# Nanobody design against the flagellar protein FliT

FliT is a small, helical chaperone of the bacterial flagellar assembly system. The version here comes from Gammaproteobacteria, and the binder is a nanobody (VHH).

Target sequence: MSKPENHDKSITDQWISWKKILDASQQLVQLAEQKNWSRLERLQQDRDQLIEQFFLAQPHPELISKIQSDIKTICDQDRKIIQMVEKNREQLGAEAQRLKSMKNRIQQYVSTEKS

Starting nanobody: QVQLVESGGGSVQAGGSLRLSCVASGDLSSFNAVGWFRQAPGKEREGVAALDVGDGSTYYADSVKGRFTVSLDNAKNTVYLQMNSLKPEDTALYYCAAMKRRGFTLFYAEDYDYWGQGTQVTVSA

A model of the two together, with the target as the first chain:
């Protein structure tokens, strides 16, 4: 049903679809900077699905060079996002440890007072 | 029907500042996003800054990040764009836009349902 339409897409339609992928990738970086993880996860899934859909048809030859360059940019952006996620996990782990230590000190204080 | 009216454009020298305002005739708090786009003569319209109304997150074009700030005042039903350290490359017609239904990204213009008429910003060297 949709396969013949994908083969016949105009260069303008392919460019519009590719622009959406690029815009999503740039927005993902800024969502990570803002620690908006729930929006980041949702947009990442939608972008990756759009990437899969885009490559169901052969890209127009006039777009191939730009697509290849943009893929390198997307990969660099995803690498930065991964680094920000890892840093956030380390911060949360450290915060959780401090909260555990405070809870234990409070519990020890309460136990000593009762005895 | 929601109408958007931009103001605050003008001419400034490079390094200057301007604050654009966009007053809406409808309640902007019911929207999913509000944003600013711009178009220079002979160029494609591009996203500049946008704000997710639901969670307050913001998004900026790389060319303006750190210099421009988008904000929303729900009480005044007004979207602002504070533009600092202006460059001649920022010269363009600036449009306010509002997205009623959830879109794919904040910079995809086709997802914006309502548009202002635009306000001119001119930055001289």
């Amino acid at each position: 049903m949709s396969k013949p339409e994908n083969h016949d897409k105009s260069i303008t339609d392919q460019w519009i679809s590719w622009k959406k992928i690029l815009d999503a990738s740039q927005q993902l970086v800024q969502l990570a900077e803002q620690k908006n993880w729930s929006r980041l996860e949702r947009l990442q899934q939608d972008r990756d699905q759009l990437i899969e859909q885009f490559f169901l048809a052969q890209p127009h030859p006039e777009l191939i060079s730009k697509i290849q360059s943009d893929i390198k940019t997307i990969c660099d952006q995803d690498r930065k996002i991964i680094q920000m996620v890892e840093k956030n996990r380390e911060q949360l782990g450290a915060e959780a440890q401090r909260l555990k230590s405070m809870k234990n000190r409070i519990q020890q204080y309460v136990s000593t007072e009762k005895s | 029907q929601v109408q958007l009216v931009e103001s605050g454009g003008g001419s400034v020298q490079a390094g200057g500042s301007l604050r654009l305002s966009c007053v809406a005739s409808g309640d902007l708090s019911s929207f999913n996003a509000v944003g600013w786009f711009r178009q220079a003569p002979g160029k494609e319209r591009e996203g500049v800054a946008a704000l997710d109304v639901g969670d307050g997150s913001t998004y900026y074009a790389d060319s303006v990040k750190g210099r421009f700030t988008v904000s929303l005042d729900n009480a005044k039903n007004t979207v602002y764009l504070q533009m600092n350290s202006l460059k001649p490359e920022d010269t363009a017609l600036y449009y306010c836009a509002a997205m009623k239904r959830r879109g794919f990204t904040l910079f995809y213009a086709e997802d914006y349902d309502y548009w202002g008429q635009g306000t001119q910003v001119t930055v001289s060297a």

The site runs along a FliT helix from around Lys20 to Gln34, through the loop residue Asn36, and onto the next helix at Arg39. The nanobody meets it with CDR2, CDR3 and nearby framework residues. Numbering is sequential along each chain and follows no antibody scheme.

All structures here are computed, and every verdict on binding is a prediction drawn from those models, with nothing measured. Each round edits the current lead and is compared with it.

## CDR3 beside Gln27 and Arg39

Round 1 makes L106F in CDR3, where Leu106 lies against FliT's Gln27 and hydrogen-bonds to it through the backbone. Predicted affinity falls. The variant cannot be placed with confidence, so crowding by the rigid ring is only a guess.

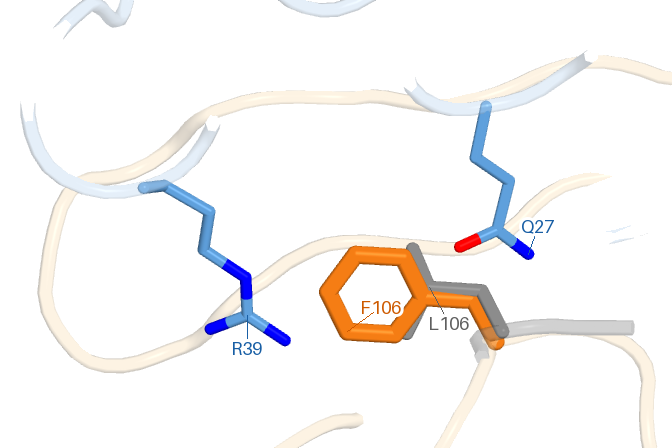
L106F near Gln27 and Arg39, with the old side chain gray, the new one orange and target residues blue. Here and below, any dashes link polar atoms that lie close in one sampled model; some don't hold up in repeat predictions, and the text doesn't count them.

Round 2 pairs L106W at that spot with R102P, which replaces an arginine close to FliT's like-charged Arg39 and Arg42. The pair is predicted to be very damaging. No reliable pose emerges; the bulky indole or proline's restriction of the loop backbone could be responsible.

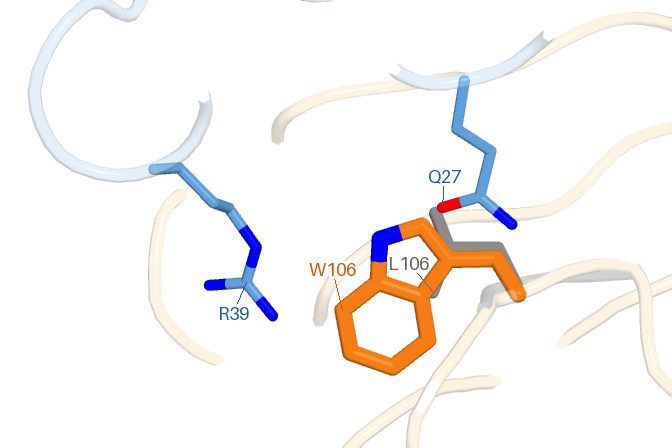
L106W beside FliT's Gln27 and Arg39.

## CDR2 over the glutamines

Round 3 tries Y59S. The binder's Tyr59 hydrogen-bonds to Gln26 and rests on Gln26, Gln27 and Gln30 of the target. Predicted affinity falls sharply, and the binding position becomes uncertain. Serine keeps a hydroxyl but is probably too small to cover this surface.

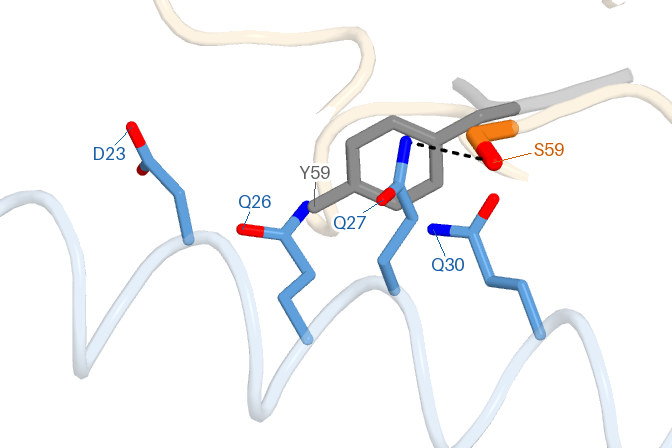
Y59S with target residues Asp23, Gln26, Gln27 and Gln30.

Round 4 makes Y59F, removing only the hydroxyl from the same tyrosine. Predicted affinity rises greatly, and this design becomes the current lead. Phe59 leaves Gln26 and packs on Gln27, Leu31 and Arg39, while the binder's Thr105 gains contact with Gln27. Without a hydroxyl to satisfy, the ring seems free to settle against the nonpolar Leu31.

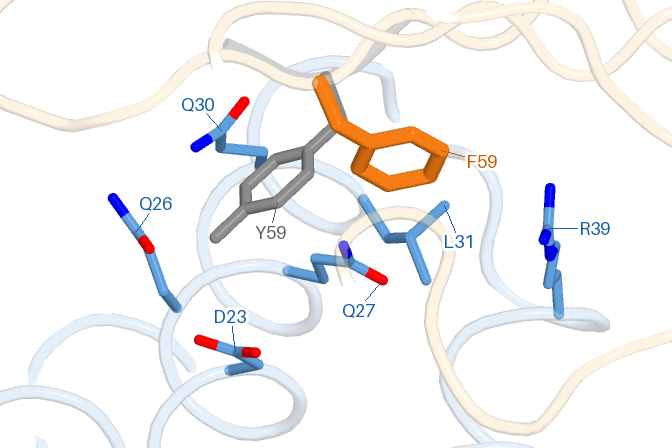
Y59F among the target's Gln26, Gln27, Gln30, Leu31 and Arg39.

## CDR3 around Asp23 and Ala24

Round 5 combines R102H and F107Y. Arg102 is near FliT's Arg42, and Phe107 only grazes Asp23 and Gln27. Together the edits are predicted to be highly damaging. With no dependable model of the complex, the loss cannot be assigned to either one.

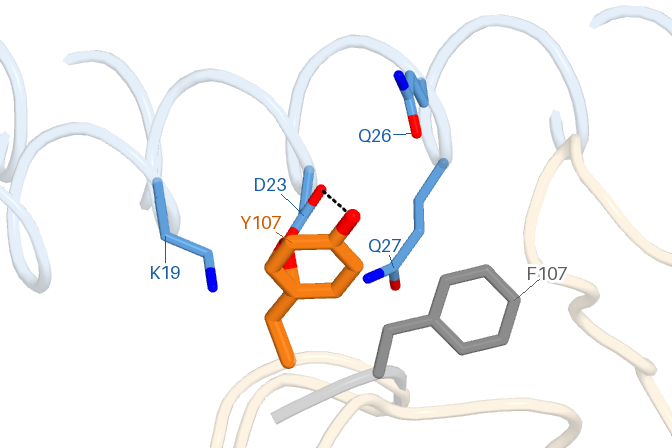
F107Y near FliT's Lys19, Asp23, Gln26 and Gln27.

Round 6 introduces T105L and Y108F. Thr105 sits against the target's Asp23, Ala24 and Gln27, and Tyr108 against Ile16 and Lys20. Predicted affinity drops steeply. Phe108 keeps the tyrosine's partners, but Leu105 shifts to Lys20 and Ala24, both of which the binder's Phe104 loses. The leucine may be displacing its neighbor.

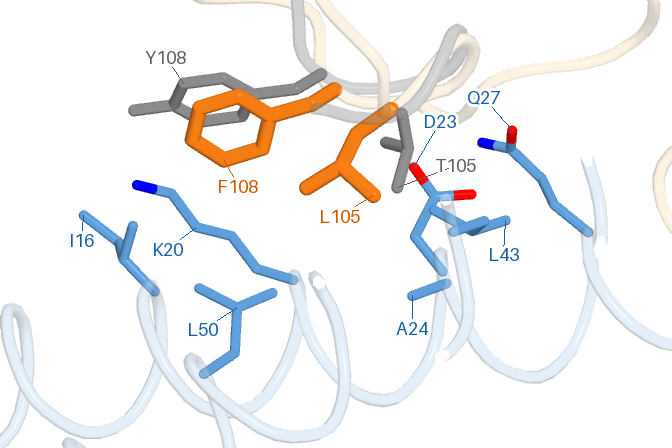
T105L and Y108F with target residues including Ile16, Lys20, Asp23 and Ala24.

## The Asn36 loop and nearby arginines

Round 7 makes D55I and T58E in CDR2. Asp55 forms a salt bridge with FliT's Arg39 and a hydrogen bond to Asn36, while Thr58 has a backbone hydrogen bond to Gln34. The modelled result is a large loss of affinity. Glu58 retains the backbone bond, Ile55 hardly reaches either former partner, and the binder's Ser57 swaps Asn36 for Gln34. The lost charge pair is a plausible cause, though it is not tested alone.

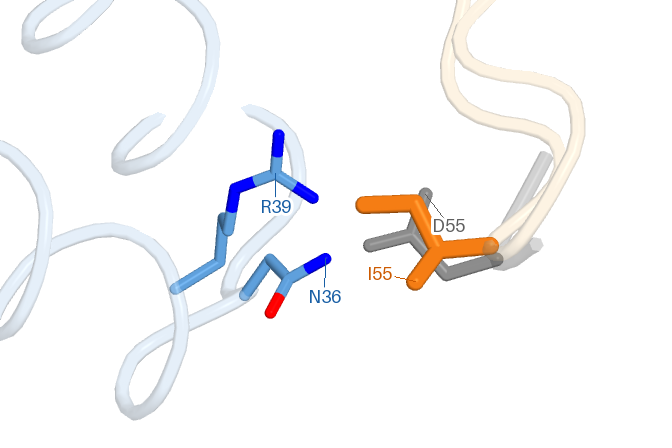
D55I beside the target's Asn36 and Arg39.

Round 8 tests R102S, removing the positive charge near FliT's Arg42. The edit is predicted to be damaging. Ser102 makes no lasting contact with the target. Relieving repulsion would be expected to help, so the contacts leave this result unexplained.

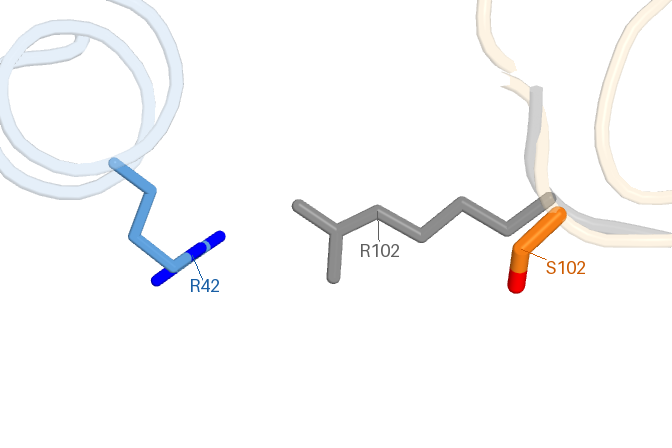
R102S near Arg42 of FliT.

Round 9 brings together S57T and F104T. Ser57 hydrogen-bonds to the target's Asn36, and Phe104 spans Lys20, Ala24, Leu43, Asp46, Arg47 and Leu50. Predicted affinity falls. Thr57 keeps its bond and adds packing on Arg39, but Thr104 reaches only Asp46, and Leu106 loses its backbone bond to Gln27. The surface left uncovered by the missing ring probably outweighs any gain in CDR2.

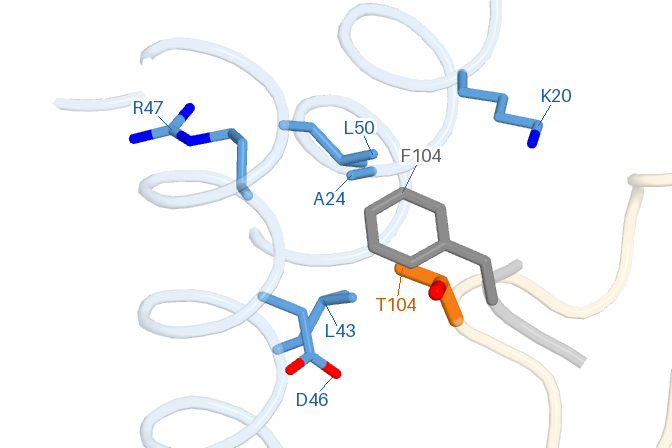
F104T with FliT's Lys20, Ala24, Leu43, Asp46, Arg47 and Leu50.

## Both loops along the helix

Round 10 applies T105Q to the threonine that meets FliT's Asp23, Ala24 and Gln27. It is predicted to be severely damaging, and no trustworthy pose is found. A long side chain may not fit where the short, branched one does.

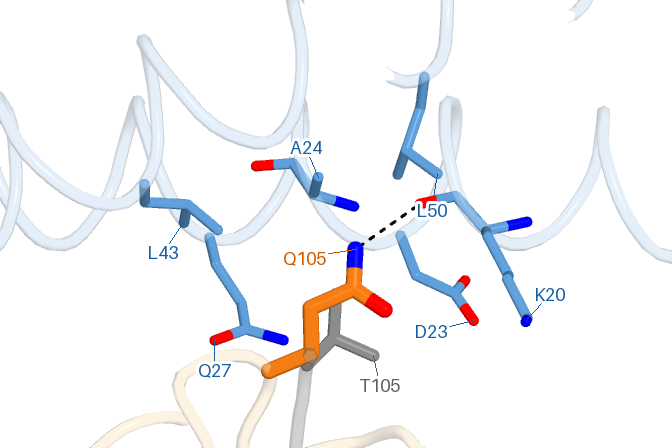
T105Q among target residues including Lys20, Asp23, Ala24 and Gln27.

Round 11 combines F59M and L106F. Phe59 covers the target's Gln27, Leu31 and Arg39, and Leu106 bonds to Gln27 through its backbone. Predicted affinity falls a long way. Met59 trades Arg39 for Gln30, Phe106 keeps the bond and packs on Gln27 and Arg39, and the binder's Tyr108 loses Ile16. L106F already did poorly alone, so methionine's share is unclear.

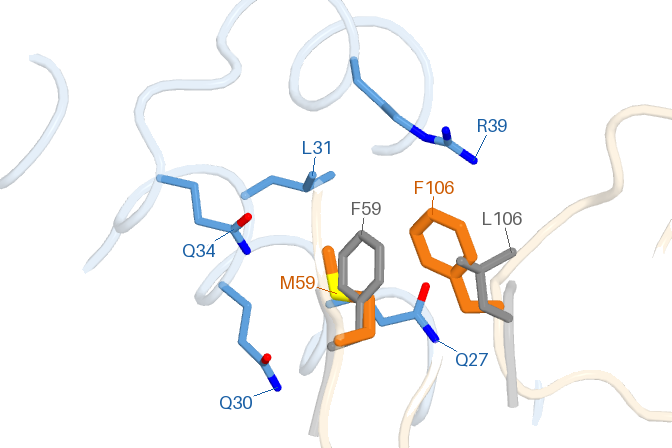
F59M and L106F around FliT's Gln27, Gln30, Leu31 and Arg39.

Round 12 makes F107E, replacing the ring that brushes the target's Asp23 and Gln27. A large fall in affinity is predicted, with no convincing pose. Glutamate could repel Asp23, or the ring may support the loop's shape despite touching FliT so little.

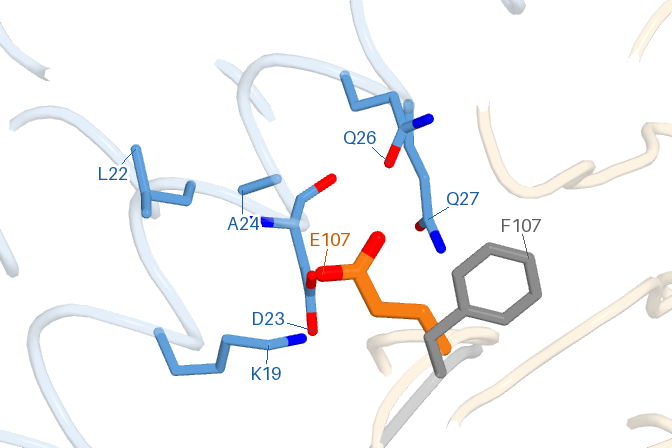
F107E laid onto the earlier design's pose, near FliT's Lys19, Asp23 and Gln27.

Round 13 takes T105L alone, again replacing the threonine against FliT's Asp23, Ala24 and Gln27. Predicted affinity falls. As in round 6, Leu105 takes Lys20 and Ala24 while Phe104 loses them, so leucine suffices for that rearrangement. The steeper fall in round 6 suggests that Y108F carries an additional cost.

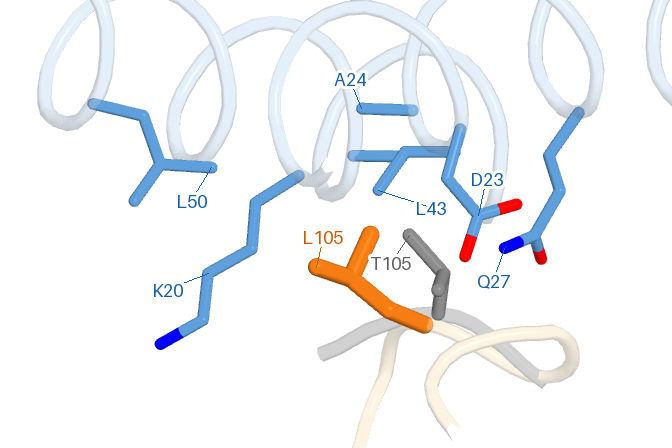
T105L near the target's Lys20, Asp23, Ala24 and Gln27.

Round 14 makes L106A and Y108V. Leu106 has its backbone bond to FliT's Gln27, and Tyr108 lies on Ile16 and Lys20. The pair is predicted to be advantageous, and both edits pass into the current lead.

Ala106 packs on Gln27, the backbones of Ala106 and Phe107 now hydrogen-bond to Asp23, and Val108 rests on Lys19, Lys20 and Asp23. Phe104 moves to Gln27 and Phe59 adds Gln30, although Asp55 and Ser57 lose their bonds to Asn36. Smaller side chains probably let the CDR3 backbone approach the helix, but neither edit can be credited separately.

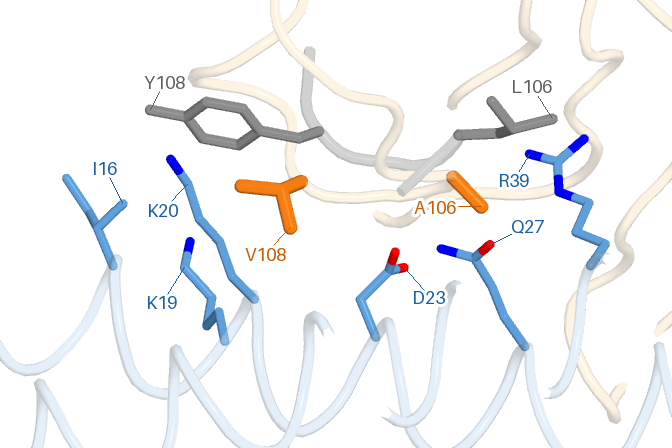
L106A and Y108V with FliT's Ile16, Lys19, Lys20, Asp23 and Gln27.

Round 15 tries F104Q with E110M. Phe104 packs on the target's Gln27, while Glu110 touches Ile16 and forms a salt bridge with Lys19. The combination is predicted to be very damaging and cannot be positioned reliably. It removes both an aromatic contact and a charge pair, and either could matter.

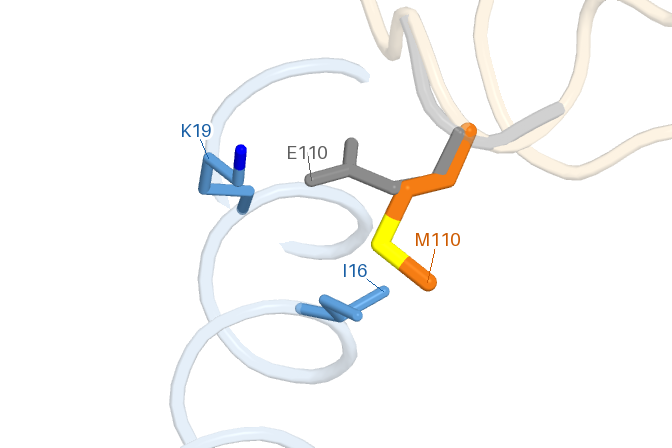
E110M laid onto the earlier design's pose, beside FliT's Ile16 and Lys19.

Round 16 makes F59H and F107L. Phe59 covers FliT's Gln27, Gln30, Leu31 and Arg39, and Phe107 has its backbone bond to Asp23. Predicted affinity drops heavily. Leu107 preserves that bond. His59 stays on Gln27 and hydrogen-bonds to Gln30 but leaves Leu31 and Arg39, and Phe104 loses Gln27. A polar ring may suit this patch poorly, though the leucine could also contribute.

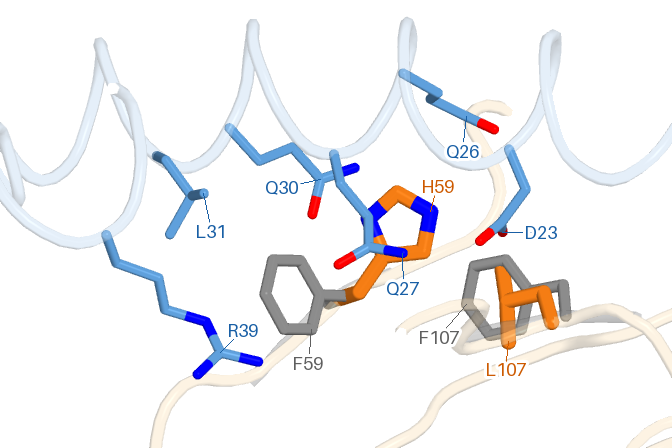
F59H and F107L near the target's Asp23, Gln27, Gln30, Leu31 and Arg39.

## CDR2 near Leu31 and CDR3 near the lysines

Round 17 introduces S57V, at a serine now only in glancing contact with FliT's Asn36 and Arg39. Predicted affinity rises, and the current lead takes on the edit. Val57 lightly touches Leu31, Gln34, Asn36 and Arg39. With the serine's hydrogen bond already gone, a small nonpolar group may fill the space better, though such faint contacts explain little.

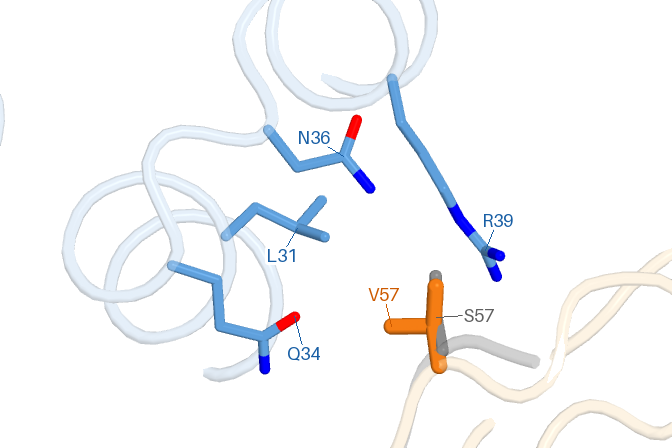
S57V amid FliT's Leu31, Gln34, Asn36 and Arg39.

Round 18 pairs F59Q with D111Y. Phe59 packs on the target's Gln27, Gln30 and Leu31, and Asp111 forms a salt bridge with Lys20. These edits are predicted to be damaging. Gln59 loses Leu31, and Tyr111 merely rests against Lys20. New packing by the binder's Val57, Thr105 and Ala106 apparently fails to compensate.

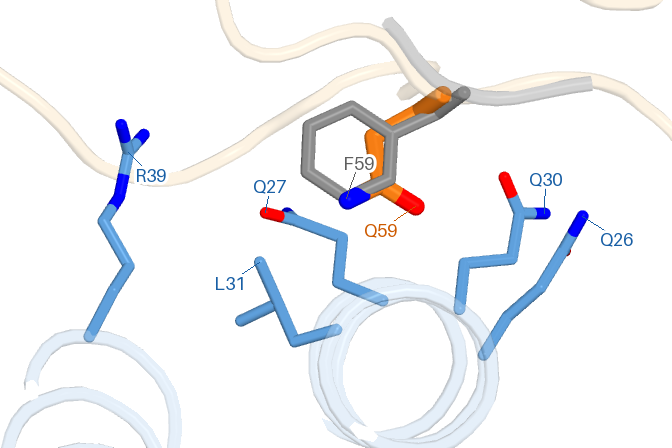
F59Q with target residues Gln26, Gln27, Gln30, Leu31 and Arg39.

Round 19 makes D55E and V108H. Asp55 pairs with FliT's Arg39, and Val108 sits on Lys19, Lys20 and Asp23. Predicted affinity falls markedly. Glu55 keeps the salt bridge and adds a bond to Asn36, but His108 touches only Lys20. Ala106 loses its bond to Asp23, Glu110 leaves Ile16, and Phe104 returns to Lys20, Ala24 and Leu43. The larger histidine likely undoes the close fit of CDR3, although it is not tested alone.

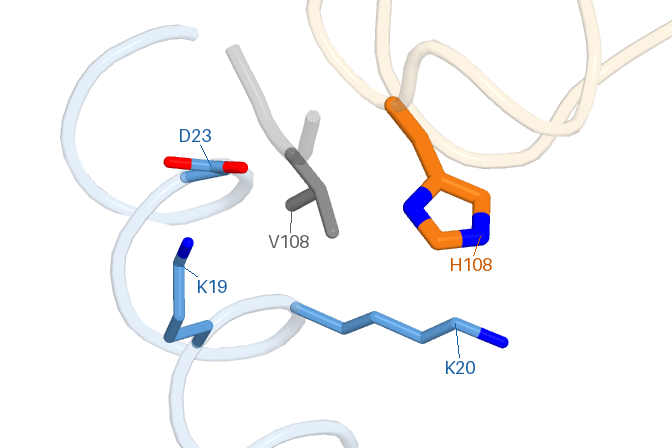
V108H beside the target's Lys19, Lys20 and Asp23.

## What FliT wants from a binder

The best design is the one from round 17, carrying S57V, Y59F, L106A and Y108V. Its modelled interface is confident, and its predicted affinity is far above that of the starting nanobody.

Final nanobody: QVQLVESGGGSVQAGGSLRLSCVASGDLSSFNAVGWFRQAPGKEREGVAALDVGDGVTFYADSVKGRFTVSLDNAKNTVYLQMNSLKPEDTALYYCAAMKRRGFTAFVAEDYDYWGQGTQVTVSA

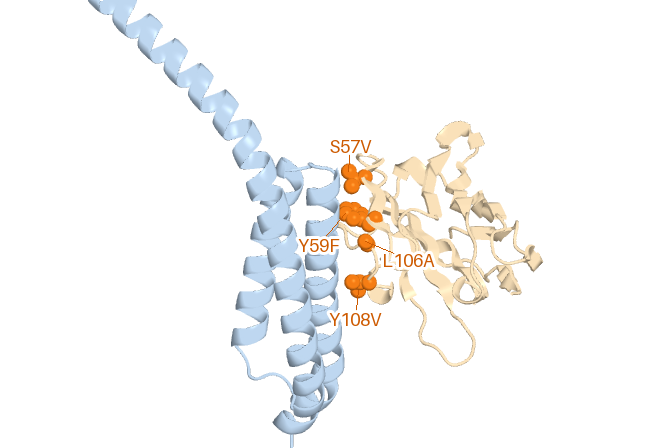
The whole final complex, with FliT pale blue, the nanobody pale orange and side chains that differ from the start as orange spheres.

In CDR2, the predictions favor phenylalanine at 59, covering FliT's Gln27, Gln30 and Leu31, and a small nonpolar valine at 57. In CDR3, they favor Phe104 against Gln27, a compact Thr105, a retained Phe107, and small residues at 106 and 108 together. That arrangement lets the backbone at 106 and 107 hydrogen-bond to Asp23.

Charge pairs flank this center in the model: the binder's Asp52 and Asp55 with Arg39, Lys65 with Glu33, Glu110 with Lys19, and Asp111 with Lys20. The backbones of Thr58 and Tyr60 add bonds to Gln34 and Gln30.

The predictions argue against polar residues at 59, longer side chains at 105, rings at 106 and an acid at 107. Designs that drop a salt-bridging acid also fare poorly, though each carries a second edit. Arg102 appears worth keeping despite the like charge nearby.